The target was a universal stress protein from Alphaproteobacteria.

Target sequence: MKIMVPVDGSQPSLRAVKLAIAMTRQEPKSEVALVNVQNTGTLEFGDLGAATPTLLEQAAAEEGTAALKKAIALCKAAKVKFSTDIEMGPIAQTAIRIGKKRRVDHIVMGTRGLGGVRGLLLGSVTTALVHLATVPVTLVK

Starting minibinder sequence: DIEKLLEKLDKLLEELVKLSEKDSKSEFYIEVQKDENKEYYLKIFFKFKGGEVSIKVWPETKELEILDSKAKEGSLEKLIEILEKVKKVLSQ

This is the structural model for those sequences.
């Protein structure tokens, strides 16, 4: 089983990584695909006047590496086979494309707005992923 | 219908969070899938003190199926509460 986990460094995304790791224990030859997508829609507007494609790629790599740091540590500590992808683009569409390219069987992700005593709202990324996905999507609080 | 699914999913998440806050050892997750007829269904796993339950729900038809359940005698009321809350959200 190959599980894709979109990771942005938030606590919900790290809880999703932990669940994905636990799921790999139940099936042999399983692996986790850690995916970070940098939203170029905000990087491509106004404030990037003199920025070149190379500078954007370097910034995305640095931010994506930071976002994945704890998730990688969790996979290493659990001795789970894993891969990482950092790409730029619209978050949900890019994550789906990566998942198809890697032939993932499952998506595990955190929900946005979950916490303590506050009410729950599905984030726009989560909503889009549920709509676009062709494999099961598991949502973690 | 994706919009109906998302509305029910949001309400289910809200209720399951409330239920999990009553017990610090509780945890849950929800799996979203399409069946063979392209109808969305949800698989809910809820672990609580003294038990766990897995259920499958179809928001469009308001059907619910228990896939697995375990509860120690002292925890049966929690199991029933979870099932009743999920049924209530489906009926809305």
């Amino acid at each position: 089983m190959k599980i894709m986990v979109p990771v942005d460094g938030s606590q919900p995304s790290l809880r999703a990584v932990k669940l994905a790791i636990a799921m790999t224990r139940q099936e042999p030859k399983s692996e986790v695909a850690l995916v970070n997508v940098q939203n170029t829609g905000t990087l491509e507007f106004g404030d990037l006047g003199a920025a070149t494609p190379t500078l954007l790629e370097q910034a995305a790599a640095e931010e994506g590496t930071a976002a994945l740091k704890k998730a990688i540590a969790l996979c290493k500590a659990a001795k789970v086979k894993f891969s990482t992808d950092i790409e730029m683009g619209p978050i949900a569409q890019t994550a789906i494309r990566i998942g198809k390219k890697r032939r993932v069987d499952h998506i595990v992700m955190g929900t946005r707005g979950l916490g303590g005593v506050r009410g729950l709202l599905l984030g726009s990324v989560t909503t889009a992923l549920v709509h676009l996905a062709t494999v099961p999507v598991t949502l973690v609080k | 219908d994706i919009e109906k699914l998302l509305e029910k999913l949001d309400k289910l998440l809200e209720e399951l969070v409330k239920l999990s806050e009553k017990d610090s050892k509780s945890e849950f997750y929800i799996e979203v899938q399409k069946d063979e007829n392209k109808e969305y269904y949800l698989k809910i796993f809820f672990k609580f003190k003294g038990g766990e339950v897995s259920i499958k729900v179809w928001p469009e038809t308001k059907e619910l199926e228990i896939l697995d359940s375990k509860a120690k005698e002292g925890s049966l009321e929690k199991l029933i509460e979870i099932l009743e809350k999920v049924k209530k959200v489906l009926s809305q």

All structures and outcomes here came from computational prediction rather than measurement, and real binding may differ.

The first variant, L6K+F28V, sharply lowered predicted affinity relative to its parent, the starting binder. L6, on the binder's first helix, had rested against the target's T127 and V130, whereas lysine lay against L122. On the binder's first strand, valine lost the contact F28 had made with the target's K141. New contacts elsewhere did not compensate, perhaps because a charge suited the largely nonpolar patch poorly.

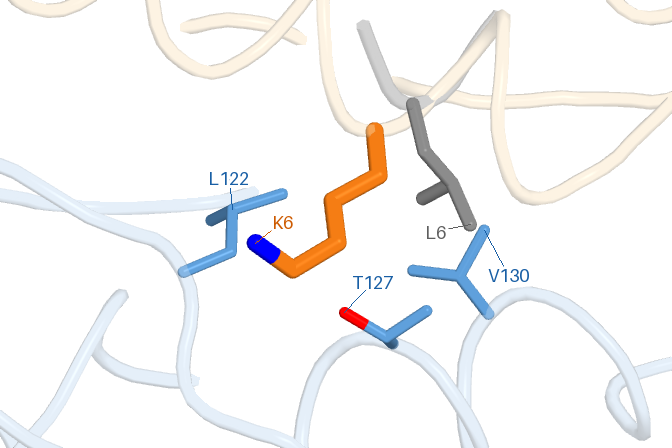
L6K near the target's L122, T127 and V130, with the old side chain gray, the new one orange and target residues blue. Here and below, any dashes link polar atoms that lie close in one sampled model; the description keeps to bonds found in a majority of the models.

With V17W+Q33D, predicted affinity rose, and this variant became the parent. V17, further along the helix, had touched the target's L120 and K141, while tryptophan touched only K141. An indole ring can lie along the hydrocarbon stem of a lysine, which may have helped. On the strand, D33 met the target's P136 just as glutamine had. Neither substitution could be credited alone.

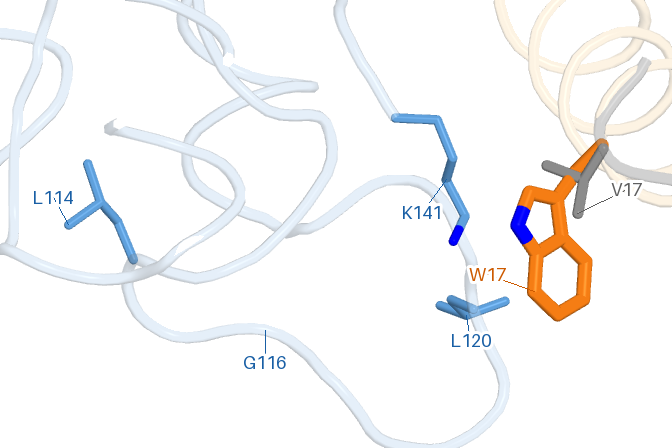
V17W with the target's L114, G116, L120 and K141.

I30V+D33M brought a steep fall in predicted affinity. Binder position 30 kept its backbone hydrogen bond to the target's L139, methionine still touched P136, and the binder's V32 gained a contact with V130. Valine is one carbon smaller than isoleucine and methionine removed a charge, but the contacts did not explain the loss.

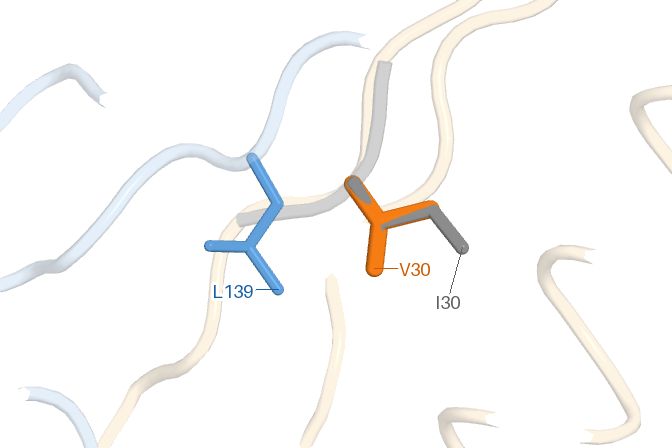
I30V beside the target's L139.

Predicted affinity also fell a long way with I2V+L9Y, both in the helix. I2 had leaned on the target's H131, which the shorter valine only grazed. L9 had sat against the target's L122 and L139, but tyrosine found no stable contact, and the binder's L13 lost T111 and L122. A large ring with a polar tip may have fitted badly between the target's leucines.

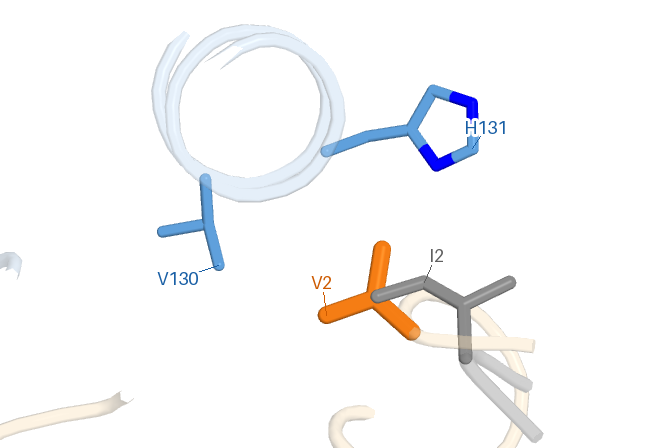
I2V near the target's V130 and H131.

L6Y+I30S cut predicted affinity heavily. The model could not place the binder with confidence, so there were no new contacts to interpret. The variant had put a bulky ring where L6 met the target's T127 and V130, and a small polar side chain at the strand position bonded to L139.

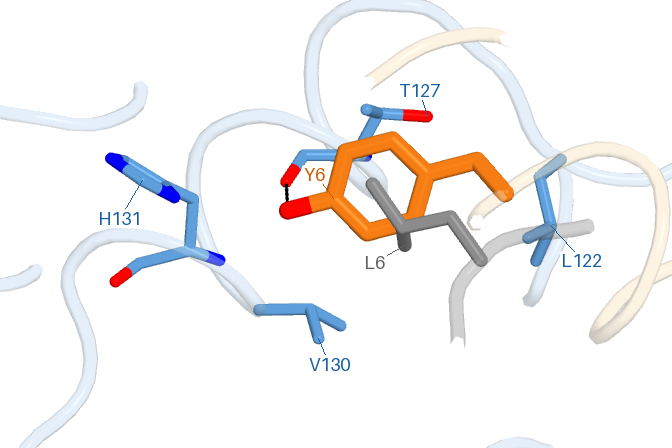
L6Y with the target's L122, T127, V130 and H131.

For E31D+L42F, predicted affinity was again far below the parent's, and the binding arrangement was uncertain. E31 had lain against the target's H106 and P136, while L42, on the binder's second strand, had no consistent target contact. Aspartate is shorter than glutamate and less favorable in strands, and phenylalanine could have disturbed the binder's own packing.

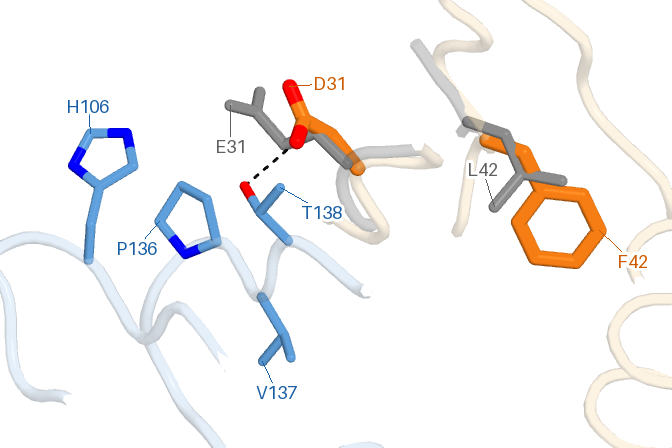
E31D and L42F, shown with the target's H106, P136, V137 and T138.

L13I+I30T produced a large drop in predicted affinity, with no reliable model of the complex. L13 had reached from the helix to the target's T111 and L122. Isoleucine is equally hydrophobic but branches closer to the backbone, while threonine made position 30 smaller and more polar. Either could have upset the fit around the target's L122 and L139.

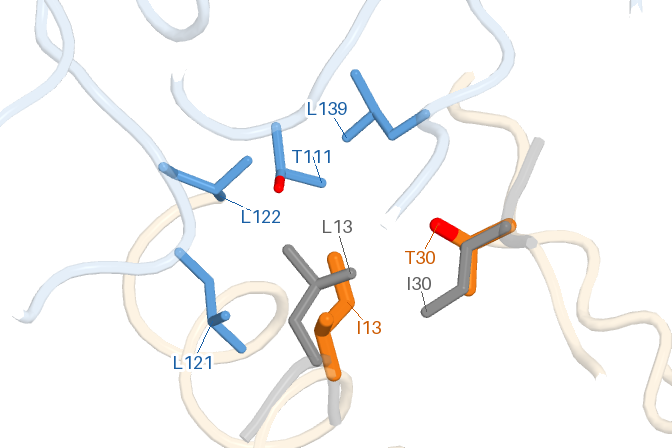
L13I and I30T near the target's T111, L121, L122 and L139.

Predicted affinity fell markedly with L9F+L13N. Phenylalanine kept the target's L139 but traded L122 for T111, and asparagine gave up both T111 and L122, merely brushing K141. The binder shifted: its D10 formed a salt bridge with K141, while L6 and W17 lost their target contacts. The new charge pair apparently could not replace the helix's hydrophobic packing.

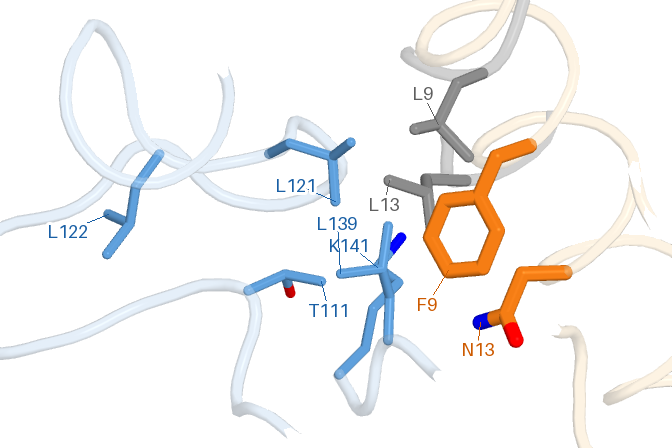
L9F and L13N with the target's T111, L121, L122, L139 and K141.

W17Y+Y29N lowered predicted affinity. Tyrosine at 17 kept the target's K141 and added L120, and on the strand, asparagine at 29 still touched the target's L19 and T138. No partner was lost at either position, so the cause was unclear, although a small amide offers L19 less nonpolar surface than an aromatic ring does.

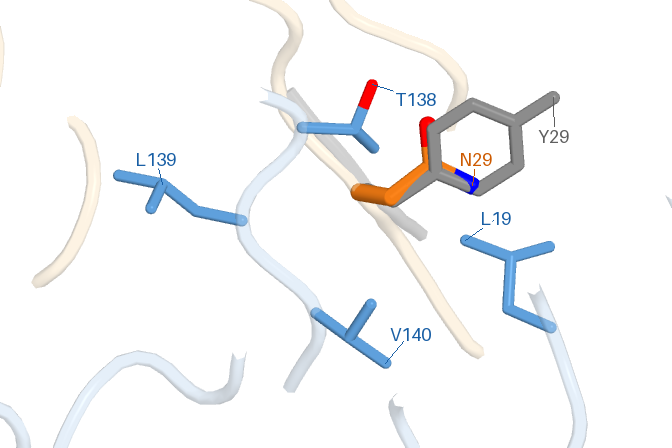
Y29N beside the target's L19, T138, L139 and V140.

The pair W17Y+I30H sent predicted affinity far down and left the binder's position unresolved. In the parent, W17 had lain on the target's K141 and I30 had bonded to L139. Tyrosine at 17 had allowed a defined complex in the previous variant, so suspicion fell on the polar histidine ring at 30.

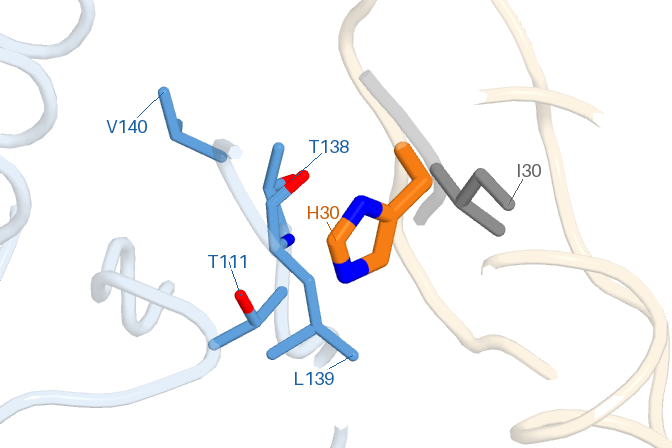
I30H, with the variant laid onto the parent's pose, near the target's T111, T138, L139 and V140.

W17D+E27D raised predicted affinity and became the new parent. Like tryptophan, aspartate at 17 touched the target's K141, but its negative charge also made a salt bridge with the lysine. Position 27, on the binder's first strand, had no lasting target contact before or after. The salt bridge was the likelier explanation, though the substitutions were not tested separately.

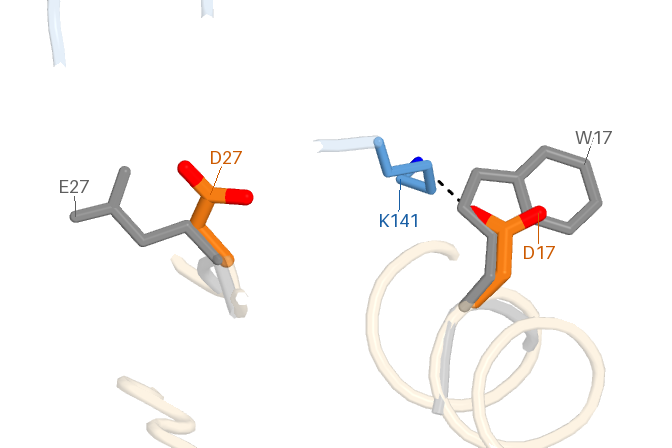
W17D and E27D with the target's K141.

L9I+I30V reduced predicted affinity greatly, despite its conservative chemistry. Isoleucine at 9 held the target's L139 but lost L122, and the binder's L13 left T111, L121 and L122 for K141. V30 retained the backbone bond to L139. The result suggested that side-chain shape mattered here as well as hydrophobicity.

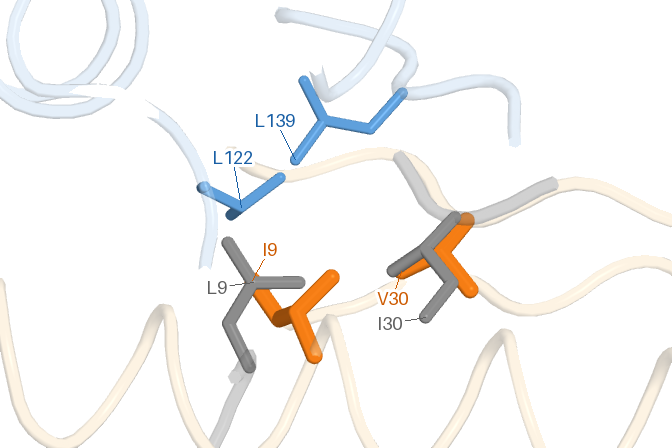
I30V and L9I beside the target's L122 and L139.

A large fall in predicted affinity followed Y29F+E31D. Without the hydroxyl, phenylalanine still lay on the target's L19 and T138. Position 31 exchanged its contact with P136 for packing and a hydrogen bond with T138. These contacts gave no clear reason for the decline, though both variants containing E31D had now fared very poorly.

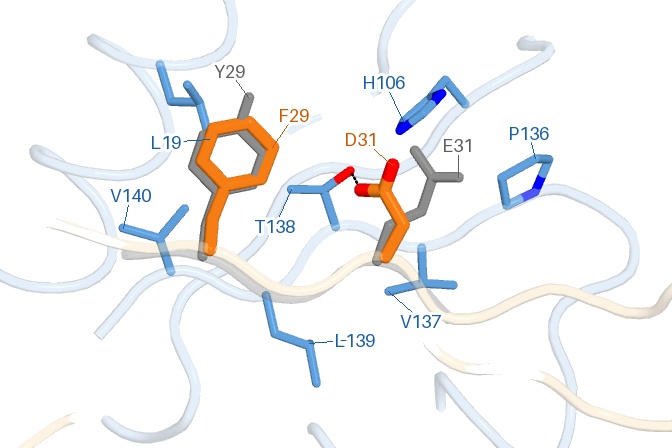
Y29F and E31D with the target's L19, H106, P136, T138 and neighboring residues.

With L5N+Y29F, predicted affinity fell. F29 again kept the target's L19 and T138. L5 had only skimmed the target's V130, but asparagine made no stable contact, and the neighboring binder residue L6 lost T127. Asparagine is a poor helix former and may have loosened this end of the helix, although the missing hydroxyl at 29 could also have contributed.

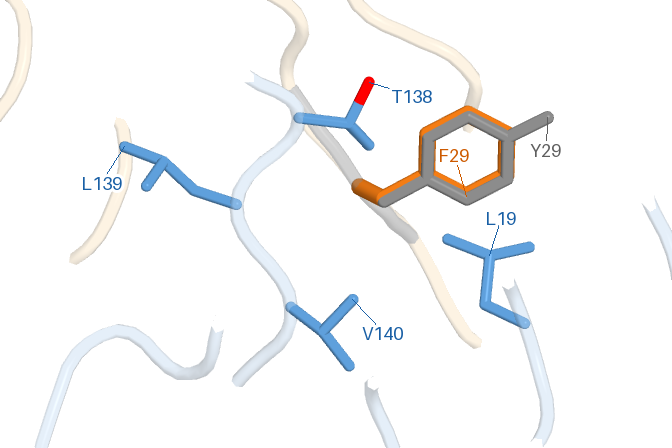
Y29F near the target's L19, T138, L139 and V140.

F28Y+I30Y drove predicted affinity down sharply, and no dependable binding mode emerged. The first substitution added a hydroxyl to the ring that had met the target's K141. The second put a much larger side chain at the position paired with L139, where it may have crowded the interface.

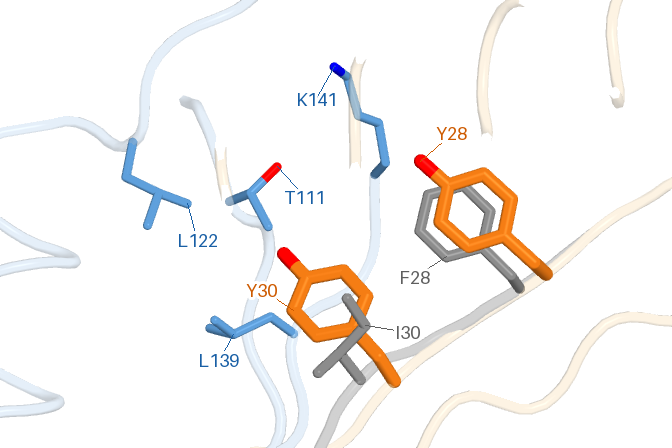
I30Y and F28Y with the target's T111, L122, L139 and K141.

Predicted affinity dropped steeply for E31F+V32G, which the model also could not position confidently. E31 had touched the target's P136, and V32 had made a backbone hydrogen bond with V137. Glycine can form that bond in principle, but its flexibility tends to destabilize strands. The bulky phenylalanine next to it was another possible cause.

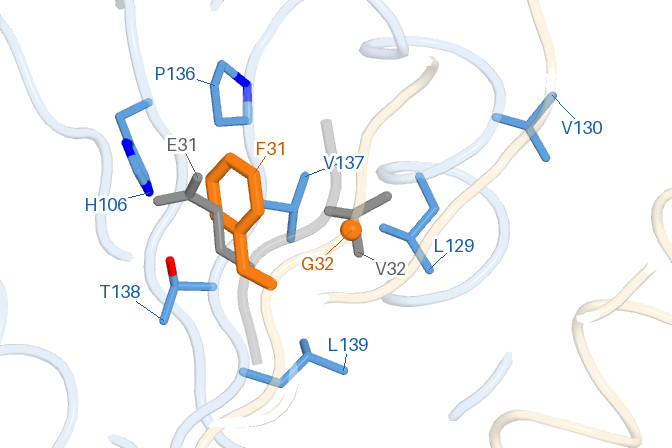
E31F and V32G near the target's H106, V130, P136, V137 and L139.

L13K+I30Y likewise left predicted affinity much lower and the complex poorly defined. Lysine brought a charge to the position where L13 had nestled against the target's T111, L121 and L122, a costly place to shed water. Tyrosine again enlarged position 30, opposite L139, so the two effects could not be separated.

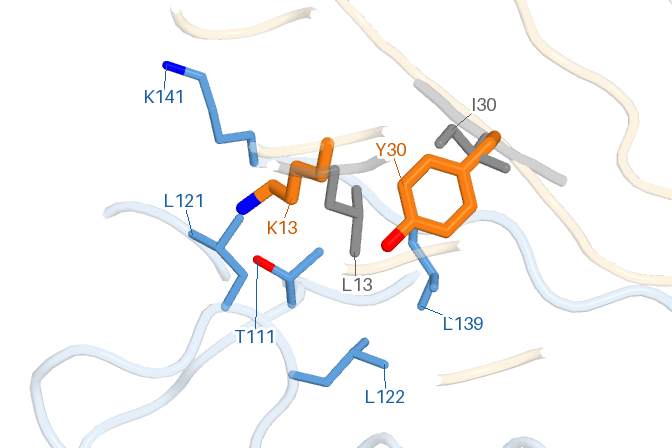
L13K and I30Y, with the variant laid onto the parent's pose, near the target's T111, L121, L122, L139 and K141.

Under L9F+L13M, predicted affinity fell substantially. F9 kept the target's L122 and L139 and added T111, but M13 abandoned T111, L121 and L122 for K141. The binder's L6 also lost V130, and D17 lost its packing against K141. The larger ring may have taken space that position 13 needed, unsettling the helix even though both residues stayed hydrophobic.

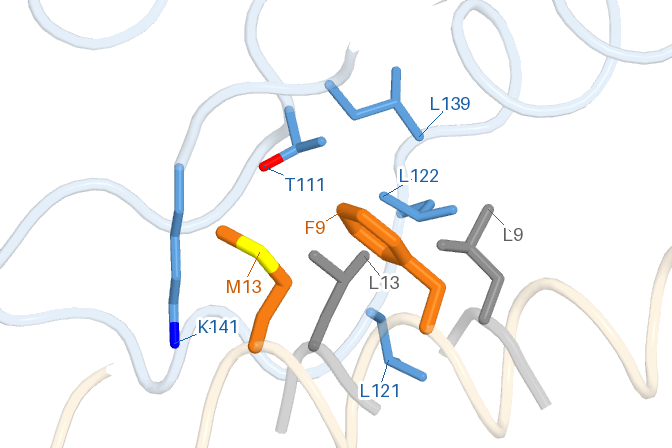
L9F and L13M with the target's T111, L121, L122, L139 and K141.

D10S+E31T increased predicted affinity and was kept. On the helix, D10 had rested on the target's L122, which serine scarcely reached. On the strand, threonine left P136 to pack against and hydrogen-bond with the target's T138, and the binder's V32 picked up V130. D31 had made the same T138 contacts in a much poorer variant, so these alone did not explain the gain. Threonine's preference for strands, or the removal of a charge beside L122, may have helped.

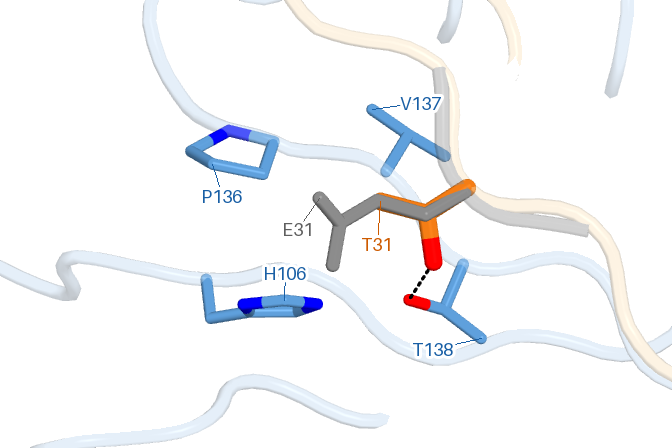
E31T beside the target's H106, P136, V137 and T138.

That variant was the best overall, with predicted affinity far above the starting binder's and a confidently modelled interface. It differed from the start by D10S+V17D+E27D+E31T+Q33D.

Final sequence: DIEKLLEKLSKLLEELDKLSEKDSKSDFYITVDKDENKEYYLKIFFKFKGGEVSIKVWPETKELEILDSKAKEGSLEKLIEILEKVKKVLSQ

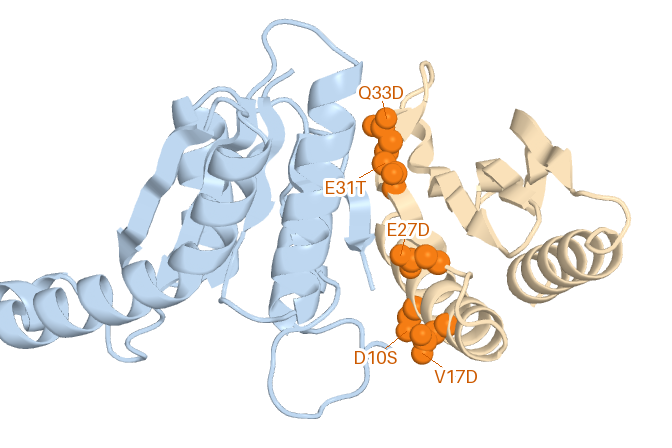
The whole final complex, with the target pale blue, the binder pale orange and side chains that differ from the start as orange spheres.

For this target, the predictions favored a binder that paired a strand with the target's strand and laid a hydrophobic helix face alongside. On the helix, they favored I2 against the target's H131 and leucine at three positions: L6 on T127 and V130, L9 on L122 and L139, and L13 on T111 and L122. Further along, E14 touched the target's L120, and aspartate at 17 offered a charge partner to K141.

On the binder's strand, I30 and V32 supplied backbone hydrogen bonds to the target's L139 and V137. Around them, the predictions favored aromatic F28 on the target's K141, Y29 on L19 and T138, a hydrogen-bonding threonine at 31 facing T138, and D33 beside P136.

They disfavored variants with charged, polar or aromatic replacements for the three leucines, aspartate at 31, glycine at 32, or any of the tested alternatives to I30. Even similar hydrophobic residues at 9, 13 and 30 appeared only in much poorer variants. Because substitutions always came in pairs, these preferences remained inferences, but they pointed toward preserving the shape of the hydrophobic center and adjusting the polar positions around it.